Recognition of a C_GCAxxG_C_C family protein by a helical minibinder

The surface that the binder covers on this target, a C_GCAxxG_C_C family protein from Lentisphaerota, is built from loops and the edges of helices. A glycine-rich loop exposes its backbone there, flanked by lysine and arginine side chains. All structures and binding outcomes here are computed predictions, not experimental measurements.

Target sequence: MNKAVELFTAVPKMHNCAQAVAAGCGADENLVKELSCCGGGKAPGGRCGALHGALLFVPPEKHEVVIREFVNAAGSESCREIKTGTPPFPCSECVRCAAELVEKYR

Starting binder, 68 residues: QSLPEIFKENLEELKIYILSGDLNAATDLAWGIVYEKEKETGEEKYSKKEIYEEVKKLREEILKKLNQ

Structure prediction before any mutation:
Amino acid sequence: MNKAVELFTAVPKMHNCAQAVAAGCGADENLVKELSCCGGGKAPGGRCGALHGALLFVPPEKHEVVIREFVNAAGSESCREIKTGTPPFPCSECVRCAAELVEKYR
Amino acid sequence: QSLPEIFKENLEELKIYILSGDLNAATDLAWGIVYEKEKETGEEKYSKKEIYEEVKKLREEILKKLNQ
Repeated sequence: MNKAVELFTAVPKMHNCAQAVAAGCGADENLVKELSCCGGGKAPGGRCGALHGALLFVPPEKHEVVIREFVNAAGSESCREIKTGTPPFPCSECVRCAAELVEKYR
Repeated sequence: QSLPEIFKENLEELKIYILSGDLNAATDLAWGIVYEKEKETGEEKYSKKEIYEEVKKLREEILKKLNQ
């Protein structure tokens, strides 16, 4: 079971997508709180929050490949474009994909 | 300021997420909007649960209008 997905899909919901990925990857409470404004396309550049959170745990030299593989799965790095795709890619799948990429490239 | 008033500032984006069927995305956006607004005012007025419930109300309103 993917820890980030467990956190994102918990009832009651307590984590946005960025927070779920970061917490699932070992972020402390301060970092999780700092990501409070990064869900739903509010990350810089309108980036998917799950991808934003994942990049915090990936070495900078691996960011390009992580973004490319995320876009291959989700259709875009933009949250709005992901949700207006055909078919739209669910937020929970963005979280799963992003967390798996951290495991692969961290 | 009420949650519907706060939501107006990003209503188009909230509608996009709701119409795509992704309540998680809509909720994540709503949490961020309220977080930023309350940071500006210094108030801590709304819980995550209250915000989520208001997103569900908005969803029902939007779906109702689509049906007439």

The binder's first helix lies against target R80 and K83, while its second runs past target K13 to N16 and S36 to K42. Each candidate is made from the best design so far, called the parent, and compared with it.

The first candidate combines I16->L, D22->Y and D28->T. Binder I16 rests on target R80. Binder D22 and D28 form salt bridges with target K83 and K13, and hydrogen bonds to the backbone of target C91 and C17, respectively. The candidate ranks far worse. No reliable binding mode emerges, plausibly because both carboxylates are gone, though no single substitution can be blamed.

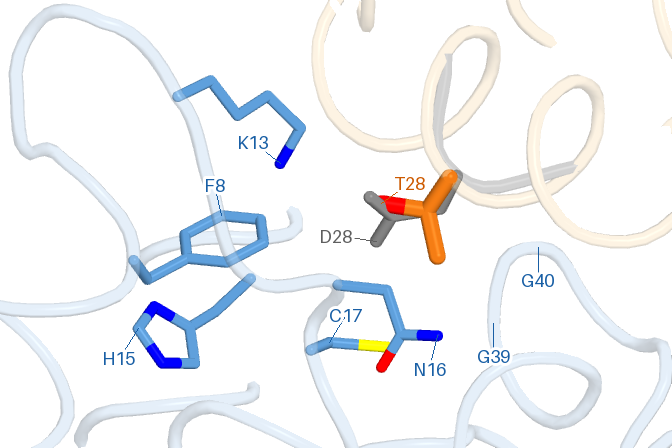
D28->T overlaid on the parent's pose near target K13, N16 and C17, with the old side chain gray, the new one orange and target residues blue. Each close-up shows one of several predicted models, with close polar atoms joined by dashes; the text counts only contacts that most of the models share.

S20->N, D28->A and L29->K alter a serine touching target K83, the aspartate paired with target K13, and a leucine lying on target G40 and K42. The calculation strongly disfavors this set. Its placement is uncertain, but removing an acid and adding a lysine probably suits this positively charged surface poorly.

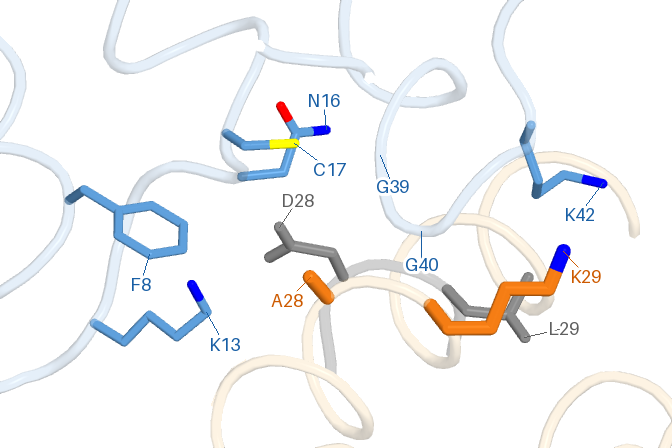
D28->A and L29->K overlaid on the parent's pose, with target K13, C17, G40 and K42.

Another candidate joins D28->I to W31->E and G32->K. Besides the aspartate's link to target K13, this involves binder W31, which covers target K13 through N16, and binder G32, which grazes target S36, C37 and K42. Predicted binding is much weaker. The model finds no dependable pose; lost packing and a lysine crowded beside target K42 may compound the missing salt bridge.

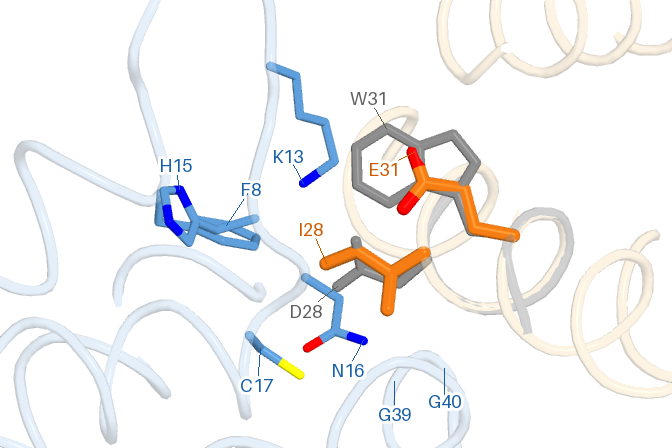
D28->I and W31->E overlaid on the parent's pose, with target K13, H15, N16 and C17.

K48->W replaces a lysine on the binder's third helix that hydrogen bonds to the backbone of target M14. It is expected to hurt greatly. The tryptophan keeps that bond and lies on target K13 through N16, but binder W31 loses target K13, M14 and H15. The two rings appear to compete for one patch.

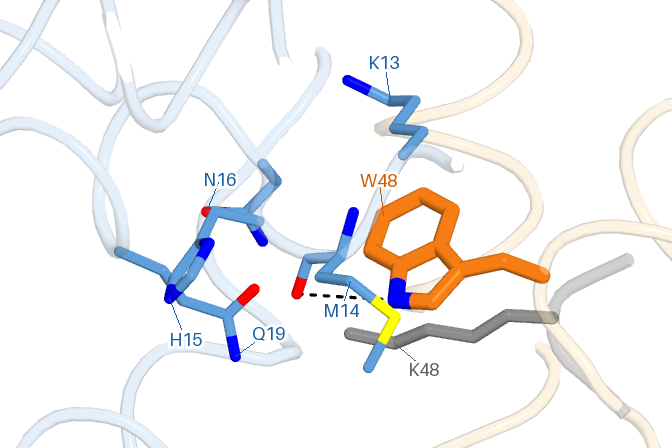
K48->W beside target K13, M14, H15 and N16.

N24->D, G32->A and K56->E are tried together. Binder N24 touches target F8, binder G32 only brushes the target near C37, and binder K56 has no lasting contact. This candidate ranks better and becomes the parent. Binder D24 retains target F8 and adds a salt bridge to target K13, while the alanine packs against target C37 and K42. Binder E56 stays out of contact, and binder E36 loses its pairing with target K42. Charge complementarity and a snugger fit are both plausible contributors.

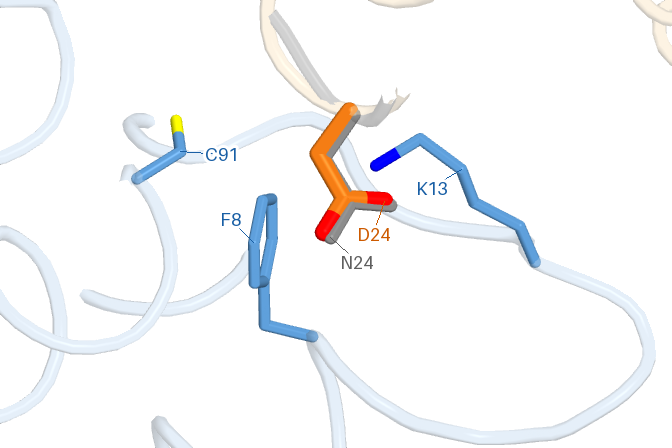
N24->D with target F8, K13 and C91.

E36->Q neutralizes a glutamate that now touches only target C37. The ranking is essentially unchanged, so the parent stays. The glutamine makes no persistent contact, suggesting that this position contributes little here.

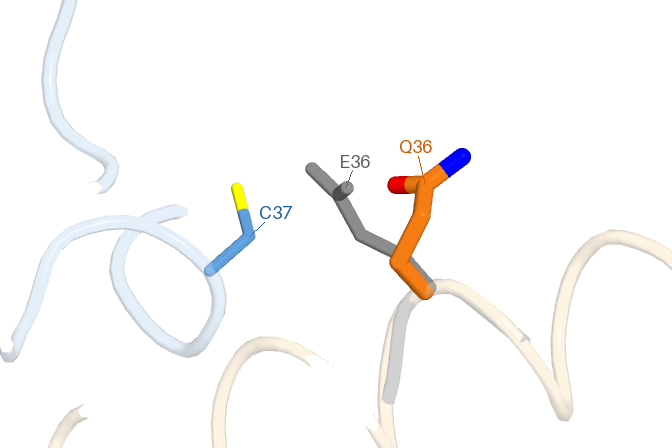
E36->Q near target C37.

I16->T, S20->T and A32->L change the residues resting on target R80, on K83, and on C37 and K42, respectively. The result is expected to be a much weaker binder. Both threonines make only glancing contact, and binder E13 leaves target R80 for K42. The leucine reaches the same partners as alanine did, so its bulk may be shifting the binder and loosening the first helix.

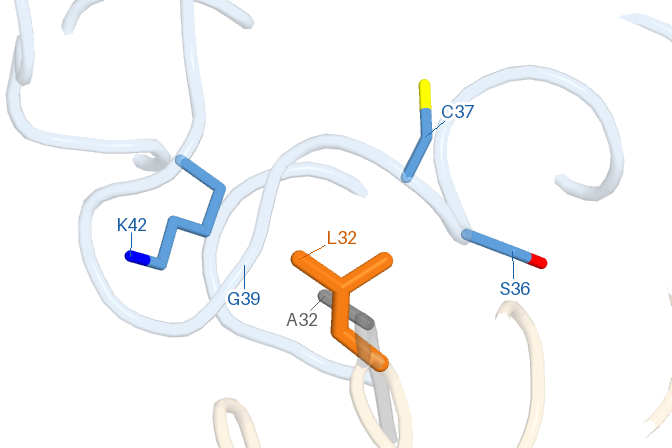
A32->L with target S36, C37, G39 and K42.

E12->T replaces a glutamate at the fringe of target R80. The calculation has no real preference, and the parent is retained. Threonine is just as distant a neighbor, consistent with a peripheral position.

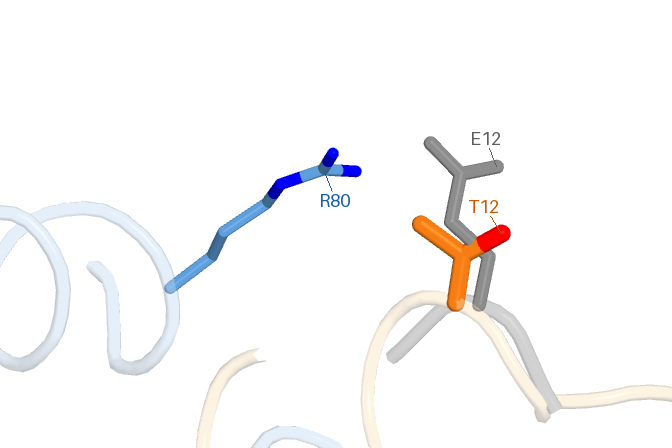
E12->T near target R80.

W31->D puts a small acid in place of the ring covering target K13 through N16. It is predicted to bind more weakly. The aspartate holds no stable contact, and binder K48 loses its hydrogen bond to target M14. Small gains elsewhere apparently cannot replace the broad face of tryptophan.

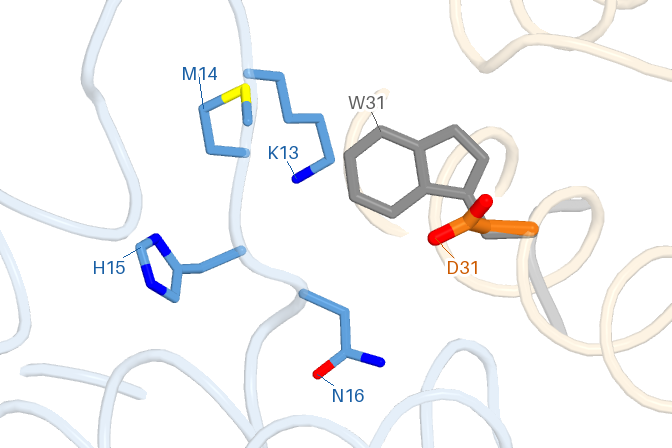
W31->D with target K13, M14, H15 and N16.

L29->D exchanges the leucine on target G40 and K42 for an acid. The candidate ranks worse. A salt bridge to target K42 does form, but the packing on target G40 disappears, as does the bridge from binder D28 to target K13. Nonpolar cover of the glycine loop seems to be worth more than this new ion pair.

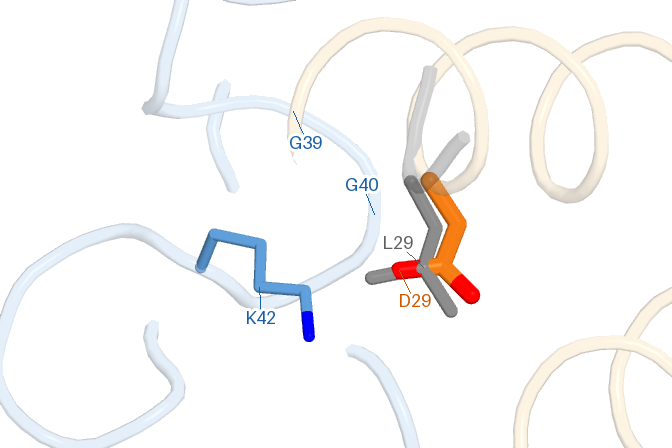
L29->D with target G39, G40 and K42.

I16->V, Y17->K and L29->H involve the isoleucine on target R80, the same leucine, and a tyrosine that lies on target G40, C79 and K83 while hydrogen bonding to the G40 backbone. The combination is heavily disfavored by the calculation. No trustworthy complex is obtained. Reduced nonpolar packing and a new lysine near target K83 are possible causes.

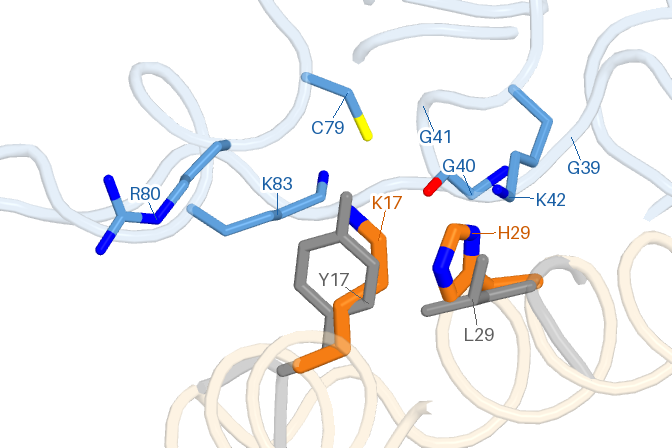
Y17->K and L29->H overlaid on the parent's pose, with target G40, K42, C79 and K83.

D24->N, W31->F and Y35->E alter the aspartate bridging to target K13, the tryptophan over target K13 through N16, and a tyrosine on target S36 and C37. Together they are expected to hurt. The asparagine lacks the salt bridge, the phenylalanine reaches only target K13, and the glutamate hydrogen bonds to target S36 but leaves C37. A restored bridge from binder E36 to target K42 seems insufficient compensation.

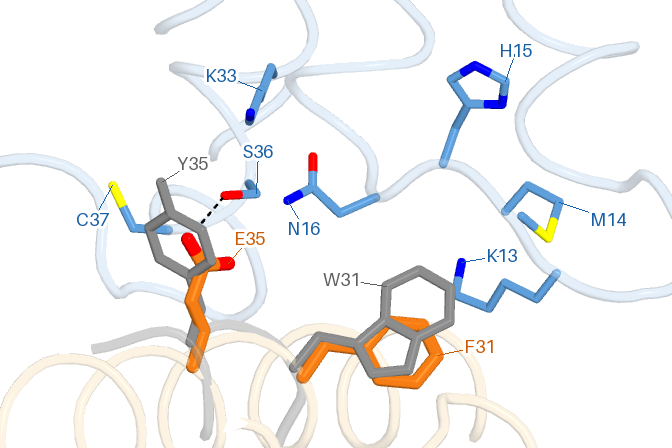
W31->F and Y35->E with target K13, M14, H15, S36 and C37.

T27->V swaps a hydroxyl for a methyl group on a residue that touches target K13. Tighter binding is predicted, and this becomes the parent. Valine keeps the contact, and binder Y52 now joins it against that lysine. The stem of a lysine is hydrocarbon, so a nonpolar neighbor of the same shape as threonine probably suits it better.

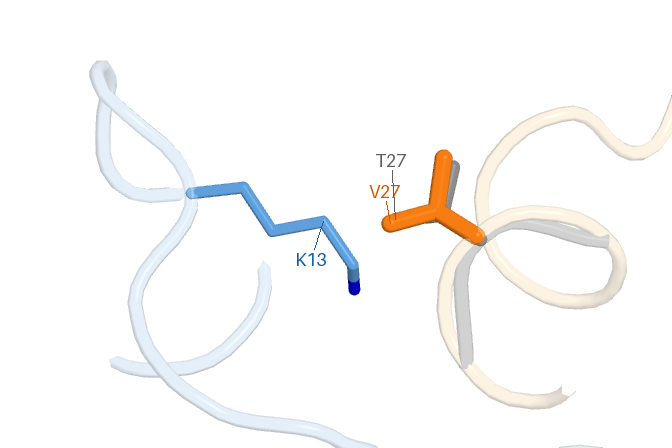
T27->V beside target K13.

A25->D accompanies W31->F and Y35->F. The alanine sits just within reach of target G40, K83 and C91, while the rings cover target K13 through N16 and target S36 and C37. This candidate ranks far below the parent. Binder D25 forms a salt bridge with target K83, but binder D22 loses its packing there. Binder F31 again touches only target K13, and binder F35 scarcely meets the surface. The diminished aromatic contacts may outweigh the added charge pair.

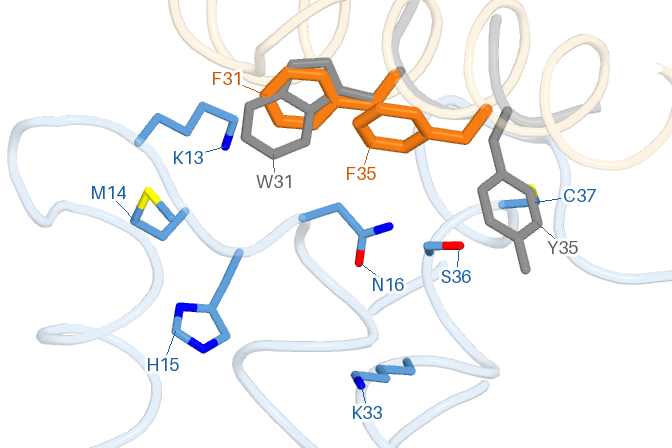
W31->F and Y35->F with target K13, M14, H15, S36 and C37.

Y17->W, D22->R and Y52->D replace the tyrosine bonded to target G40, the aspartate holding target K83 and C91, and the tyrosine against target K13. A far weaker binder is expected. Its pose cannot be assigned with confidence, though an arginine facing target K83 would likely turn attraction into repulsion.

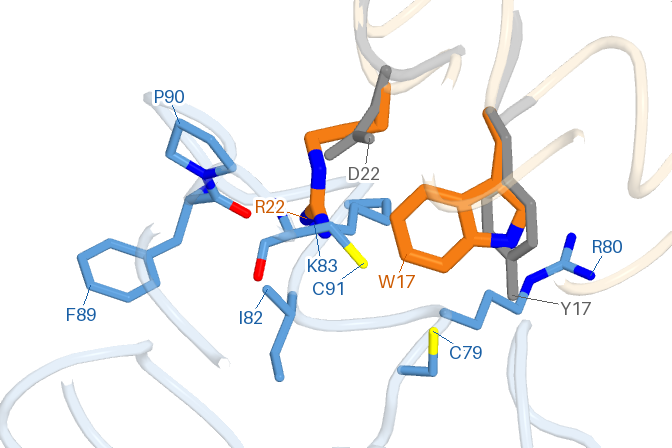
Y17->W and D22->R overlaid on the parent's pose, with target C79, R80, K83 and C91.

L14->F, A32->S and Y46->F change the alanine on target C37 and K42, along with two residues that have no regular target contact. The calculation favors this candidate, which becomes the parent. Serine preserves the packing and hydrogen bonds to the backbone of target C37 and G39, while binder I16 extends onto target K83 and T84. A small hydroxyl matched to exposed backbone is an attractive explanation, although the phenylalanines, still out of contact, could act through the binder's fold.

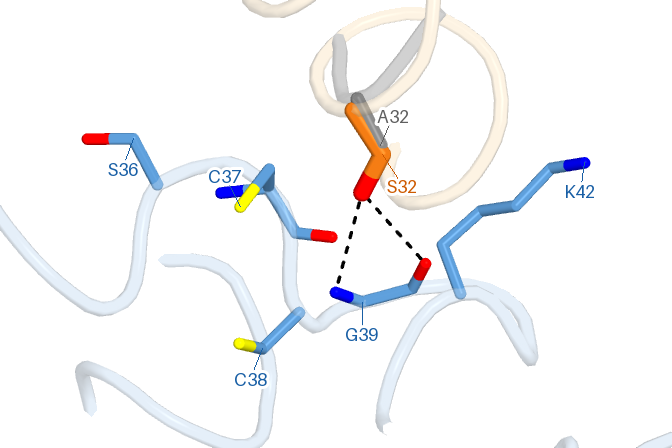
A32->S with target S36, C37, G39 and K42.

D24->N, V27->I and D28->Q alter the two salt bridges and the valine gathered around target K13. The candidate is predicted to bind much more weakly. The asparagine hydrogen bonds to that lysine and the glutamine keeps the bond to the target C17 backbone, but both ion pairs vanish and the isoleucine loses contact. Neutral amides appear to be poor stand-ins for these acids, though the isoleucine may share responsibility.

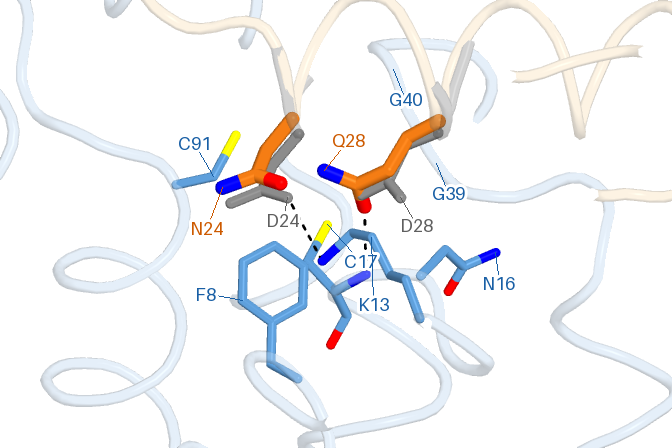
D28->Q and D24->N with target F8, K13, N16 and C17.

The best design overall carries L14->F, N24->D, T27->V, G32->S (by way of alanine), Y46->F and K56->E. It ranks far better than the starting binder, and its interface is modelled with confidence.

Final sequence: QSLPEIFKENLEEFKIYILSGDLDAAVDLAWSIVYEKEKETGEEKFSKKEIYEEVEKLREEILKKLNQ

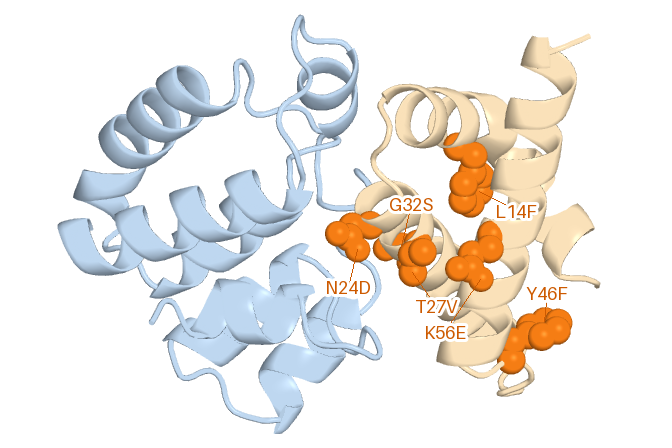
The final complex, with the target pale blue, the binder pale orange and side chains that differ from the start as orange spheres.

The predictions favor a binder that meets this target's positive charges with acids in particular places: binder D24 and D28 at target K13, D22 at target K83, and E13 at target R80. Every candidate lacking D28 ranks far worse, though none changes it alone. They also favor broad or nonpolar packing, with binder W31 over target K13 through N16, V27 on the stem of target K13, Y17 and L29 on the glycine loop, I16 on target R80, and Y35 on target S36 and C37. The evidence is most direct for V27, L29 and W31, each tested singly. Binder position 32 does best with a small residue, ideally one able to hydrogen bond to backbone, while positions 12 and 36 tolerate the neutral replacements tried.

The calculations argue against trading established packing for an extra acid, placing a second tryptophan at binder position 48, putting a long side chain at position 32, or bringing new positive charges up to the target's lysines.